Substitutions in an antibody Fv against the enhancer of rudimentary homolog from Naegleria

The target is the enhancer of rudimentary homolog from Naegleria; the sequence used may be one domain of it. The surface covered by the binder is formed mainly by helices, with a loop running alongside. It mixes aromatic and aliphatic patches with acidic residues and a lysine-rich helix. The binder is an antibody Fv, with heavy-chain residues marked H: and light-chain residues marked L:. Residues are numbered sequentially along each chain, not by an antibody scheme. Every structure and outcome below is a prediction model's reading of the interface; nothing was measured in a laboratory.

Target sequence: MSKGHSILLVQFEKSAQSRTYFDYESVSEMADGVCKLFERSLKKINSSKSKVQYSVADLHDWIDRLTDITCLTFKDAAYIPHDRDWIKKTVYNHLKKTVEKANKSNNNNN

Starting binder sequence: VH: QVQLVQSGAEVKKPGASVKVSCKASGYTFINFDVSWVRQAPGQGIEWMGWIGPLLGTANYAQKVQGRVTMTTDRSTSTAYMDLRSLRSDDTAVYYCARGRYNGVGSSSYDYYMDVWGQGTTVTVSS VL: DVVMTQSPLSLPVTLGQPASISCRSSQSNPWLRRYANYNWFQQRPGQSPRRLIYKVSNRDSGVPDRFSGSGSGTDFTLKISRVEAEDVGFYYCMQETLVSSTFGGGTKVEIK

Structure prediction before any mutation:
């Protein structure tokens, strides 16, 4: 499975000053990075609890309300742009695989 | 025809537990959270929490935190709400409702609480 | 937590006349308000609740066009342009944000 360097371009707020980027060594690391950005944002709503659980719906709603988000993936000497829906699908599949790995580990420990 | 069908009425004593089931049909179960609410006699609707079948994560209203557990069984497309240490003020009709959409292509909120179960009456009396 | 305040608590109306229900959110956090959505539900006597309006102003499928929702910030309104006998029952606003939801206290609509 080929890995691609990924650049995540994000504008968090209406202000252009909220534009930034993150780079990752792979698509898998980019997907994990998006989840971590969201998890950091969730801490703002629950300073009195040590942990706030979320669903994929929460994460997708957060992605949908970002002013802008785009991912560039490196393949064959070029960066290929991907839109918000691709990012949502990629993160969804990443989380699904993470849960599947945890379930296999539990089944093996019967 | 999207449908949520709940288990039958329950009569319980204080201190007991109750487990209400909610069987979904007509849609892809893992693509939606399941929300739970209740309505005490003559009272308004109180949100209790939600459970997401994909991640197995849940969030509960503060009033019931510590006494409620929500789970799902993906193989039967069924959600469960288990309320423990029952008190008389837990007497209510309990509803499940289809939760937020977890997929791509639609807003999470397009389907939120658009389909409701028929309700399950739980009576807690000494 | 968030409190959703509905007004009025009881709304007697004459058939064919308009009705208006207000809802106010106590959500003070600007970041959480960005992610808030507001919905309206109807509960007819003896029935499960039914979603009428989602995301402030979108009518659900099969909801008559005499129902409309509006609002911005923390103040939201459900209007019924001409009340019919079948509109009797309770109406609830609901705020949903990331991870949680809160219902208003309800408004009883009845024909006088």
């Amino acid at each position: 499975m080929s890995k691609g360097h990924s650049i995540l371009l994000v504008q968090f707020e209406k202000s252009a000053q909220s534009r930034t980027y993150f780079d990752y060594e792979s698509v898998s690391e980019m997907a994990d990075g998006v989840c971590k950005l969201f998890e950091r944002s969730l801490k703002k709503i629950n300073s009195s609890k040590s942990k706030v659980q979320y669903s994929v719906a929460d994460l997708h709603d957060w992605i949908d309300r970002l002013t802008d988000i785009t991912c560039l993936t490196f393949k064959d000497a070029a960066y290929i742009p991907h839109d918000r829906d691709w990012i949502k699908k990629t993160v969804y599949n990443h989380l699904k695989k993470t849960v599947e790995k945890a379930n296999k580990s539990n089944n093996n420990n019967n | 025809q999207v449908q949520l069908v709940q288990s039958g009425a329950e009569v319980k004593k204080p201190g007991a537990s109750v487990k209400v089931s909610c069987k979904a049909s007509g849609y892809t179960f893992i693509n939606f959270d399941v929300s739970w609410v209740r309505q005490a006699p003559g009272q308004g609707i109180e949100w209790m929490g939600w459970i997401g079948p994909l991640l197995g994560t849940a969030n509960y209203a503060q009033k019931v935190q510590g006494r409620v557990t929500m789970t799902t069984d993906r193989s039967t497309s069924t959600a469960y709400m288990d309320l423990r240490s029952l008190r008389s003020d837990d007497t209510a009709v309990y509803y499940c409702a289809r939760g937020r959409y977890n997929g791509v292509g639609s807003s999470s909120y397009d389907y939120y609480m658009d389909v409701w179960g028929q309700g399950t009456t739980v009576t807690v009396s000494s | 937590d968030v409190v959703m305040t509905q007004s009025p608590l009881s709304l007697p109306v004459t058939l064919g006349q308009p009705a208006s229900i207000s809802c106010r959110s106590s959500q003070s956090n600007p970041w959480l308000r960005r992610y808030a959505n507001y919905n309206w539900f109807q509960q007819r006597p003896g029935q499960s609740p039914r979603r009428l309006i989602y995301k402030v102003s979108n009518r659900d499928s099969g909801v008559p066009d005499r129902f409309s929702g509006s609002g911005s910030g923390t103040d939201f309104t459900l209007k019924i342009s001409r009340v019919e006998a079948e509109d009797v029952g309770f109406y609830y606003c609901m705020q949903e944000t990331l991870v949680s939801s809160t219902f208003g206290g309800g408004t009883k609509v009845e024909i006088k």

In the starting model, the heavy chain covered target loop residues Gln53 to Ser55 and helix residues such as Asp58, His60 and Tyr92. The light chain lay over Ile45, Asp61, Trp62 and Arg65. This design was the first baseline.

1. Trial 1 tested L:L98Y in CDR-L3. The original L:Leu98 rested against target Asp58 and Asp61. The grip of the L:L98Y variant on the target was predicted to neither tighten nor loosen appreciably, and the baseline was kept. L:Tyr98 touched target Phe38, Leu42, Asp58 and Asp61, and hydrogen-bonded to Asp61 and the backbone of Trp62. However, H:Tyr109 lost its hydrogen bond to Asp61, and L:Tyr35 lost contact with Trp62. These exchanges may have offset one another.

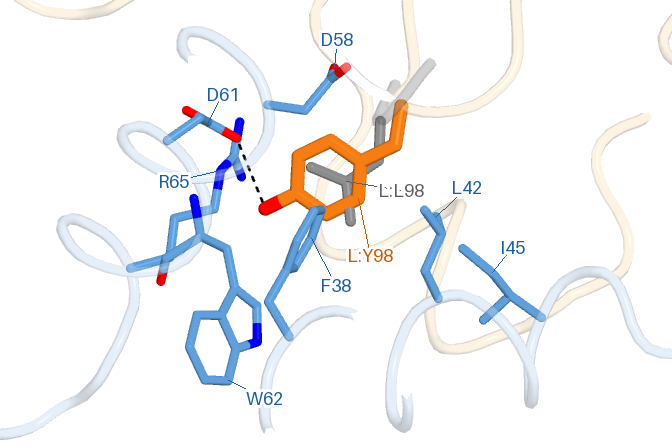
Close-up of L:L98Y near target Phe38, Leu42, Ile45, Asp58, Asp61, Trp62 and Arg65, with the old side chain gray, the new one orange and the target's residues blue. Here and below, any dashes link polar atoms that lie close in one sampled model; some don't hold up in repeat predictions, and the text doesn't count them.

2. Trial 2 tested H:R100H in CDR-H3. H:Arg100 formed a salt bridge with target Asp58 and lay against Ala57. The H:R100H variant was predicted to lose much of its affinity for the target, so the baseline stood. The new histidine had no reliably modelled placement. A likely reason is that histidine is shorter and less dependably charged than arginine, making it a poorer partner for Asp58.

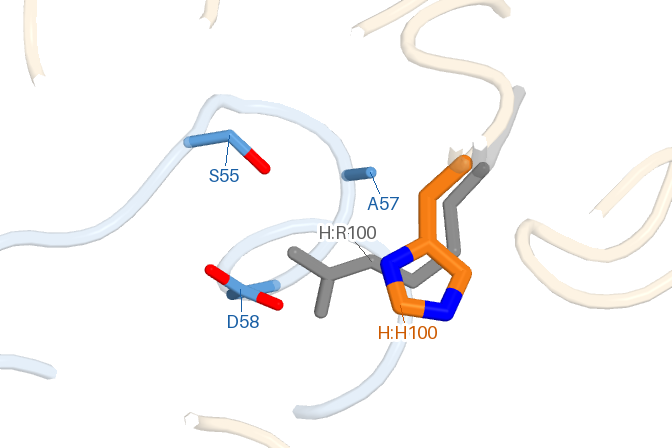
Close-up of H:R100H near target Ser55, Ala57 and Asp58.

3. Trial 3 combined L:Y35H in CDR-L1 + L:V56L in CDR-L2. L:Tyr35 lay on target Trp62 and Arg65, while L:Val56 had no steady contact with the target. I'd call L:Y35H + L:V56L a predicted winner for binding the target, and the pair became the new baseline. L:His35 kept contact with Arg65 and added a backbone hydrogen bond to it; L:Leu56 still made no steady contact. L:Trp31 lost its contact with Ser41. The contacts do not clearly explain the gain, and the two substitutions were not separated.

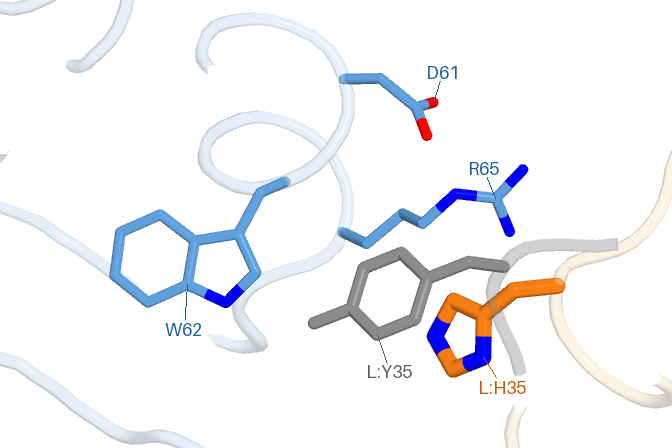
Close-up of L:Y35H near target Asp61, Trp62 and Arg65.

4. Trial 4 combined L:W31I + L:H35F, both in CDR-L1. L:Trp31 rested on target Ile45, and L:His35 touched Arg65 while hydrogen-bonding to it through its backbone. With these two changes made to the binder, the predicted outcome for binding was a large decline, and the baseline was retained. The binder moved to a shifted pose: L:Ile31 met target Thr70, Pro81, His82 and Asp83, and L:Phe35 met Leu9 and Thr70. Loss of the broad tryptophan may have contributed, but the pair leaves the cause unresolved.

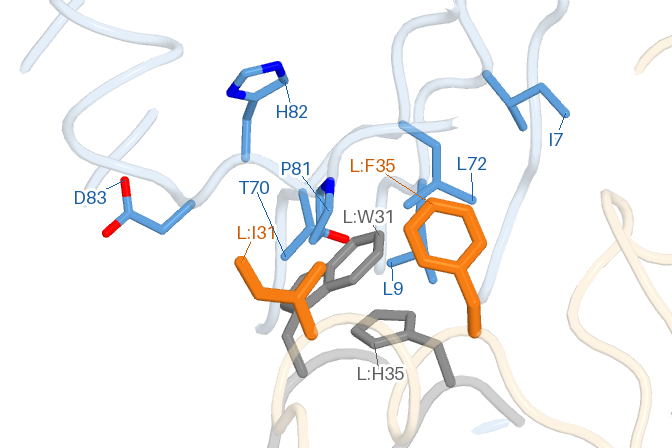
Close-up of L:H35F and L:W31I near target Ile7, Leu9, Thr70, Leu72, Pro81, His82 and Asp83, with the old binder laid onto the new pose.

5. Trial 5 tested H:G103L in CDR-H3. H:Gly103 used its backbone to hydrogen-bond to target His60. Entry for H:G103L: relative to the baseline, predicted binding deteriorated sharply, and the substitution was not carried forward. No dependable position emerged for H:Leu103. Glycine has no side chain, so the bulk of leucine was probably hard to fit where the loop runs close to the target.

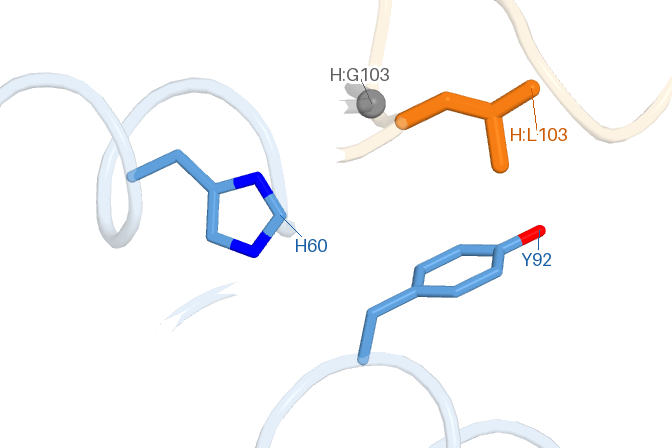
Close-up of H:G103L near target His60 and Tyr92.

6. Trial 6 combined H:N31G in CDR-H1 + H:L55F in CDR-H2. H:Asn31 hydrogen-bonded to target Tyr92, and H:Leu55 sat against Ser55, Val56 and Leu95. It seemed that H:N31G + H:L55F, when placed in the baseline, was strongly unfavorable to predicted binding; the baseline did not change. Neither new residue could be placed with confidence. Glycine cannot supply a side-chain hydrogen bond, and phenylalanine is bulkier than leucine, so either change could have done harm.

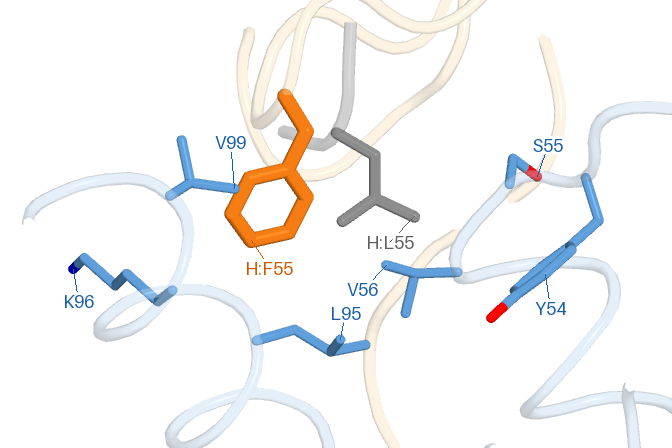
Close-up of H:L55F near target Tyr54, Ser55, Val56, Leu95, Lys96 and Val99, with the variant laid onto the earlier design's pose.

7. Trial 7 combined H:Y101R in CDR-H3 + L:W31L in CDR-L1. H:Tyr101 only grazed target Ala57, whereas L:Trp31 rested on Ile45. The grip of the H:Y101R + L:W31L variant on the target was predicted to loosen greatly, and the baseline remained in place. H:Arg101 still only brushed Ala57, and L:Leu31 had no steady contact. Backbone hydrogen bonds from H:Asn102 and H:Gly103 to His60 also disappeared. Leucine offers less surface than tryptophan, which may explain part of the loss.

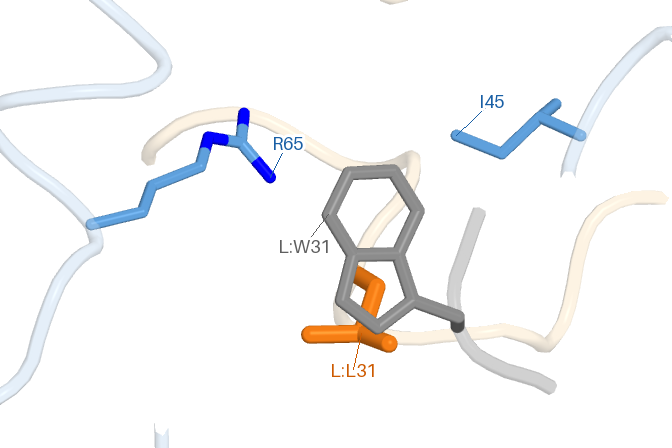
Close-up of L:W31L near target Ile45 and Arg65.

8. Trial 8 combined H:N31T in CDR-H1 + H:Y101P in CDR-H3. H:Asn31 hydrogen-bonded to target Tyr92, and H:Tyr101 made slight contact with Ala57. The H:N31T + H:Y101P variant was predicted to lose a great deal of affinity for the target, leaving the baseline as before. The model gave no trustworthy location for either new side chain. Proline restricts backbone movement and may have disturbed the loop, though threonine's part cannot be excluded.

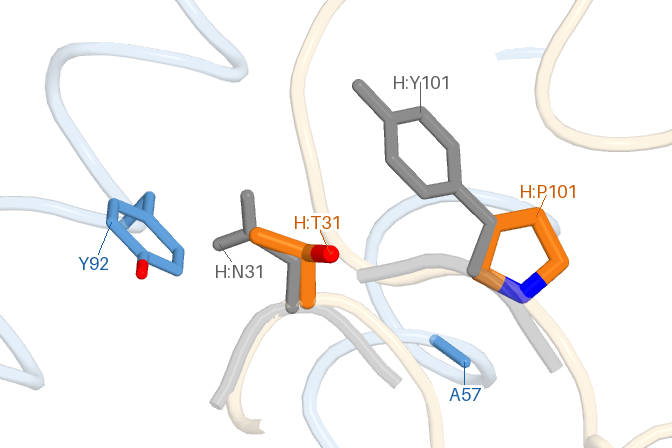
Close-up of H:N31T and H:Y101P near target Ala57 and Tyr92.

9. Trial 9 combined H:Y109N in CDR-H3 + L:N37Q in CDR-L1. H:Tyr109 touched target Asp61 and hydrogen-bonded to it; L:Asn37 lightly met Arg65. I'd call H:Y109N + L:N37Q roughly neutral for binding the target, as predicted, and the baseline was kept. H:Asn109 only skimmed Asp61 and Arg65, while L:Gln37 made fuller contact with Arg65 and L:Val99 gained contact with Leu42. The small gains may have balanced the lost hydrogen bond.

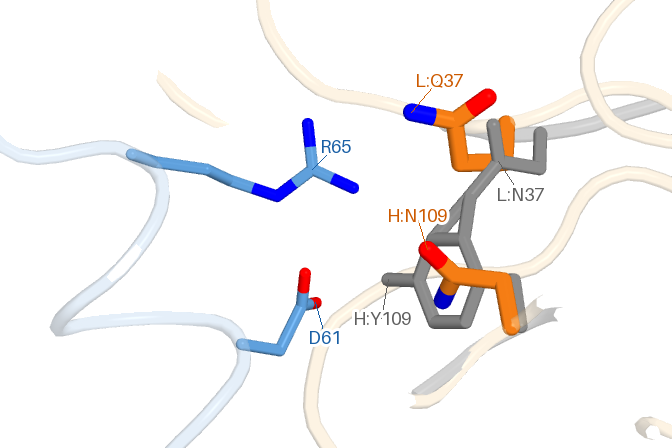
Close-up of H:Y109N and L:N37Q near target Asp61 and Arg65.

10. Trial 10 tested H:N102R in CDR-H3. The side chain of H:Asn102 hydrogen-bonded to the backbone of target Val56 and Ala57, and its own backbone hydrogen-bonded to His60. After this change to the binder, the predicted outcome for binding was a large decline, and the substitution was dropped. H:Arg102 had no clear modelled position. Arginine is much larger than asparagine and charged, so it probably could not replace this compact set of contacts.

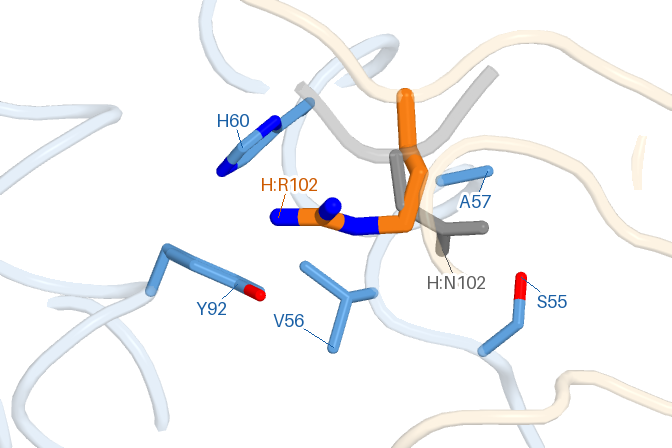
Close-up of H:N102R near target Ser55, Val56, Ala57, His60 and Tyr92.

11. Trial 11 combined H:V104L + H:S106P, both in CDR-H3. H:Val104 lay against target Asp85, Lys88 and Lys89, and H:Ser106 lightly touched Lys88. Entry for H:V104L + H:S106P: relative to the baseline, predicted binding persisted about unchanged, and the baseline was not replaced. H:Leu104 contacted Lys89 and Tyr92, but H:Pro106 had no steady contact. H:Asn102 gained a hydrogen bond to Ser55, while backbone hydrogen bonds to His60 were lost. Leucine is nonpolar like valine, which may be why the site tolerated it.

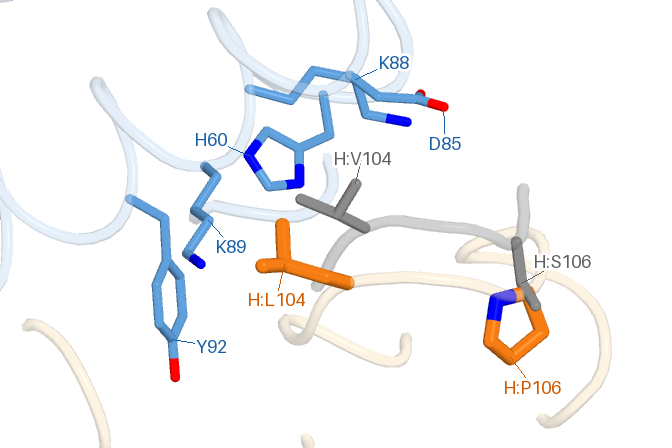
Close-up of H:V104L and H:S106P near target His60, Asp85, Lys88, Lys89 and Tyr92.

12. Trial 12 tested H:L55N in CDR-H2. H:Leu55 rested on target Ser55, Val56 and Leu95. It seemed that H:L55N, when placed in the baseline, was highly unfavorable to predicted binding, and the baseline carried on unaltered. H:Asn55 was not placed reliably. Polar asparagine is probably a poor substitute for leucine beside the nonpolar side chains of Val56 and Leu95.

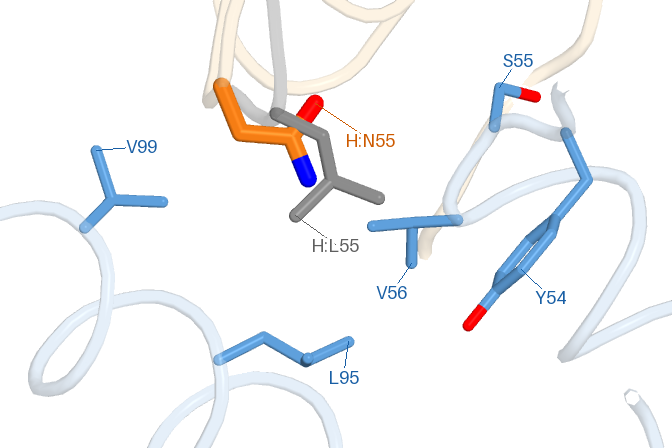
Close-up of H:L55N near target Tyr54, Ser55, Val56, Leu95 and Val99, with the variant laid onto the earlier design's pose.

13. Trial 13 combined H:L54Y in CDR-H2 + H:S108T in CDR-H3. H:Leu54 touched target Tyr92 and Lys96, and H:Ser108 touched Ala57. The grip of the H:L54Y + H:S108T variant on the target was predicted to loosen severely, so neither substitution was retained. Neither new residue had a dependable placement. Both were larger than the residues they replaced, and crowding is a possible cause, but the trial does not show which one mattered.

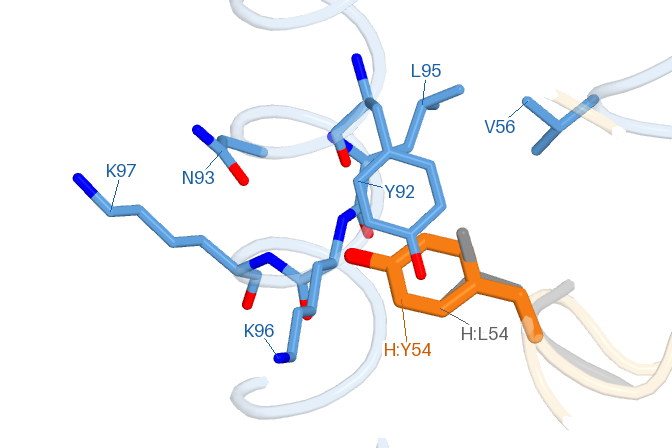
Close-up of H:L54Y near target Val56, Tyr92, Asn93, Leu95, Lys96 and Lys97, with the variant laid onto the earlier design's pose.

14. Trial 14 tested H:T57K in CDR-H2. H:Thr57 touched target Gln53 and hydrogen-bonded to the backbone of Tyr54. The H:T57K variant was predicted to lose much affinity for the target, and the baseline was preserved. H:Lys57 still touched Gln53, but the hydrogen bond to Tyr54 was gone, as was contact between L:Val99 and Val52. The long, charged lysine probably suited this close-fitting site less well than the small threonine.

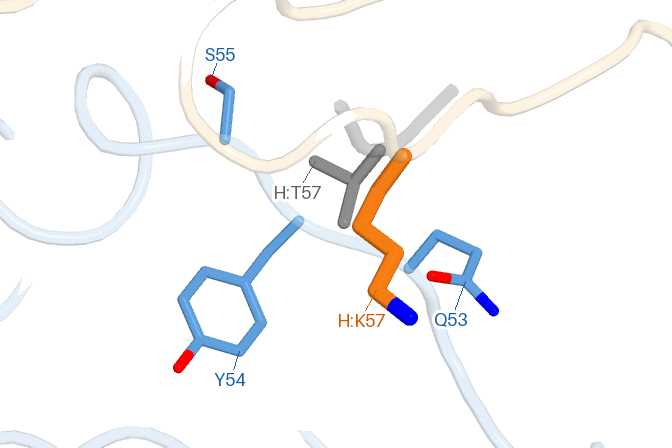
Close-up of H:T57K near target Gln53, Tyr54 and Ser55.

15. Trial 15 tested H:N31D in CDR-H1. H:Asn31 hydrogen-bonded to target Tyr92. I'd call H:N31D a winner for binding the target, again as a prediction, and it was added to the baseline. H:Asp31 kept the hydrogen bond to Tyr92. H:Ile30 gained a backbone hydrogen bond to the same residue, and H:Leu54 reached Leu95 and Val99, although H:Tyr109 and H:Ser108 lost contacts. The new negative charge may suit the lysine-rich surroundings, but no salt bridge was seen.

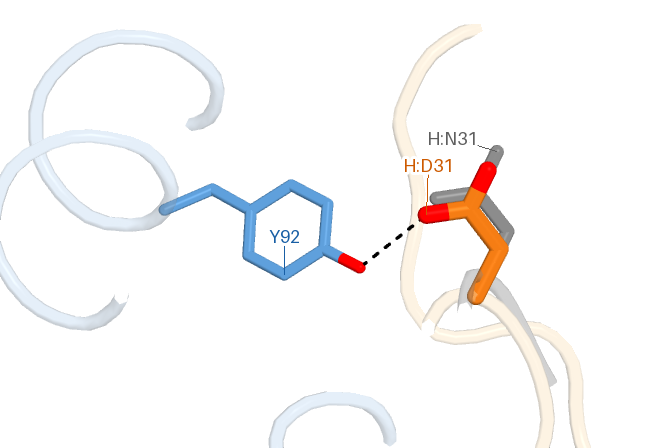
Close-up of H:N31D near target Tyr92.

16. Trial 16 combined H:I30L in CDR-H1 + H:R100L in CDR-H3. H:Ile30 hydrogen-bonded to target Tyr92 through its backbone. H:Arg100 formed a salt bridge with Asp58, hydrogen-bonded to Ser55 and touched Ala57. With both changes made to the binder, the predicted outcome for binding was a large decline, and the baseline was left intact. The pose shifted, and neither new leucine kept steady contact. Leucine cannot form a salt bridge with Asp58, a probable contributor, although H:I30L was not tested alone.

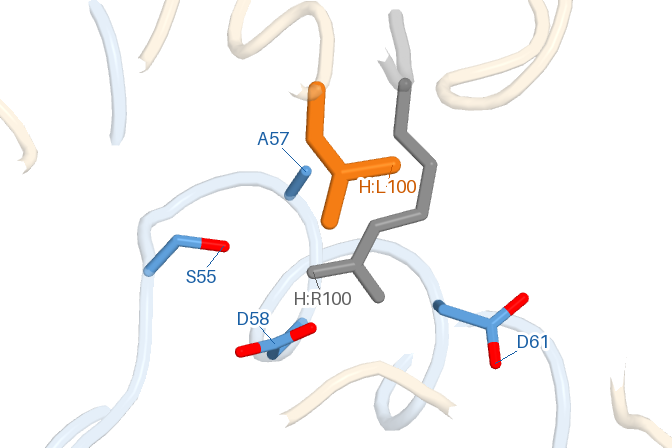
Close-up of H:R100L near target Ser55, Ala57, Asp58 and Asp61.

17. Trial 17 combined H:Y109R in CDR-H3 + L:H35Y in CDR-L1. In the current baseline, H:Tyr109 had no steady contact with the target, and L:His35 touched Arg65. Entry for H:Y109R + L:H35Y: relative to the baseline, predicted binding improved, and both substitutions were adopted. H:Arg109 formed a salt bridge with target Asp61, while L:Tyr35 touched Asp61, Trp62 and Arg65. H:Ile30 lost its hydrogen bond to Tyr92. The opposite charges of arginine and Asp61 offer a plausible reason, but the pair does not isolate it.

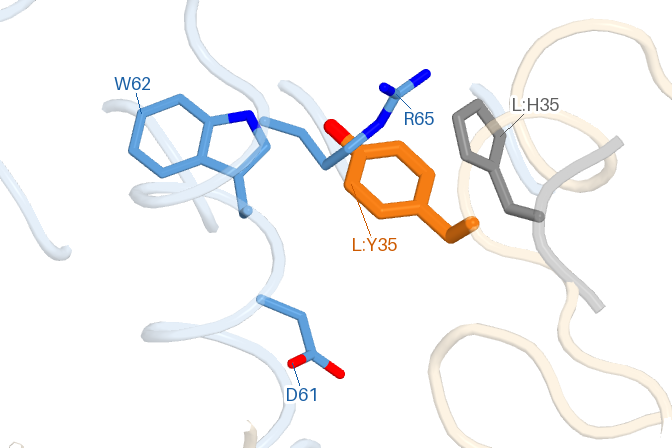
Close-up of L:H35Y near target Asp61, Trp62 and Arg65.

The design from trial 17 was the overall best, with predicted binding far better than that of the starting design. It differed from the start by H:N31D, H:Y109R and L:V56L; L:35 had returned to tyrosine.

Final binder sequence: VH: QVQLVQSGAEVKKPGASVKVSCKASGYTFIDFDVSWVRQAPGQGIEWMGWIGPLLGTANYAQKVQGRVTMTTDRSTSTAYMDLRSLRSDDTAVYYCARGRYNGVGSSSRDYYMDVWGQGTTVTVSS VL: DVVMTQSPLSLPVTLGQPASISCRSSQSNPWLRRYANYNWFQQRPGQSPRRLIYKLSNRDSGVPDRFSGSGSGTDFTLKISRVEAEDVGFYYCMQETLVSSTFGGGTKVEIK

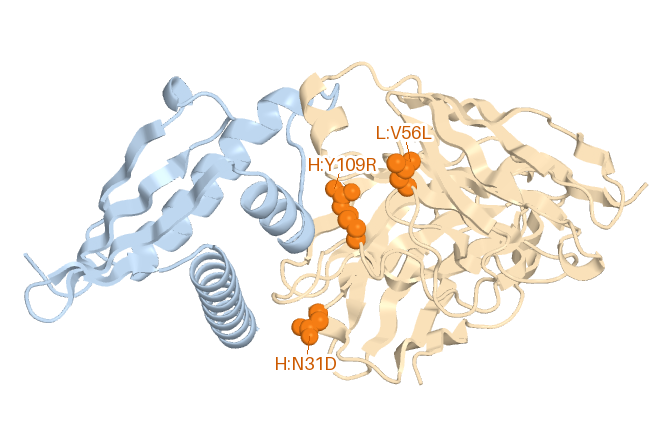
The whole final complex, with the target pale blue, the binder pale orange and the side chains that differ from the start shown as orange spheres.

What this target wants from a binder

The predictions favored a positively charged arginine at H:100, facing target Asp58. Histidine alone was strongly disfavored there, and leucine also fared badly, though alongside another change. In the same loop, they favored compact H:Asn102 and H:Gly103 near Val56, Ala57 and His60; large replacements at either position were best avoided.

In CDR-H2, the predictions favored nonpolar leucine at H:55, against Val56 and Leu95, and small, polar threonine at H:57, beside Gln53 and Tyr54. Asparagine at H:55 and lysine at H:57 each brought a large predicted loss alone. Phenylalanine at H:55 and tyrosine at H:54 also appeared in poor variants, but only in pairs.

At H:31, aspartate facing Tyr92 was favored over asparagine in a direct test. Glycine and threonine appeared only in unfavorable pairs. Arginine at H:109 is a promising partner for Asp61, although its benefit was not separated from that of L:35.

On the light chain, keeping tryptophan at L:31 near Ile45 is the cautious choice, since both smaller replacements occurred in poor pairs. L:35 remains unsettled: histidine and tyrosine each appeared in improved pairs, and phenylalanine in a poor one. L:98 accepted leucine or tyrosine about equally, and the paired test at H:104 suggested room for either valine or leucine.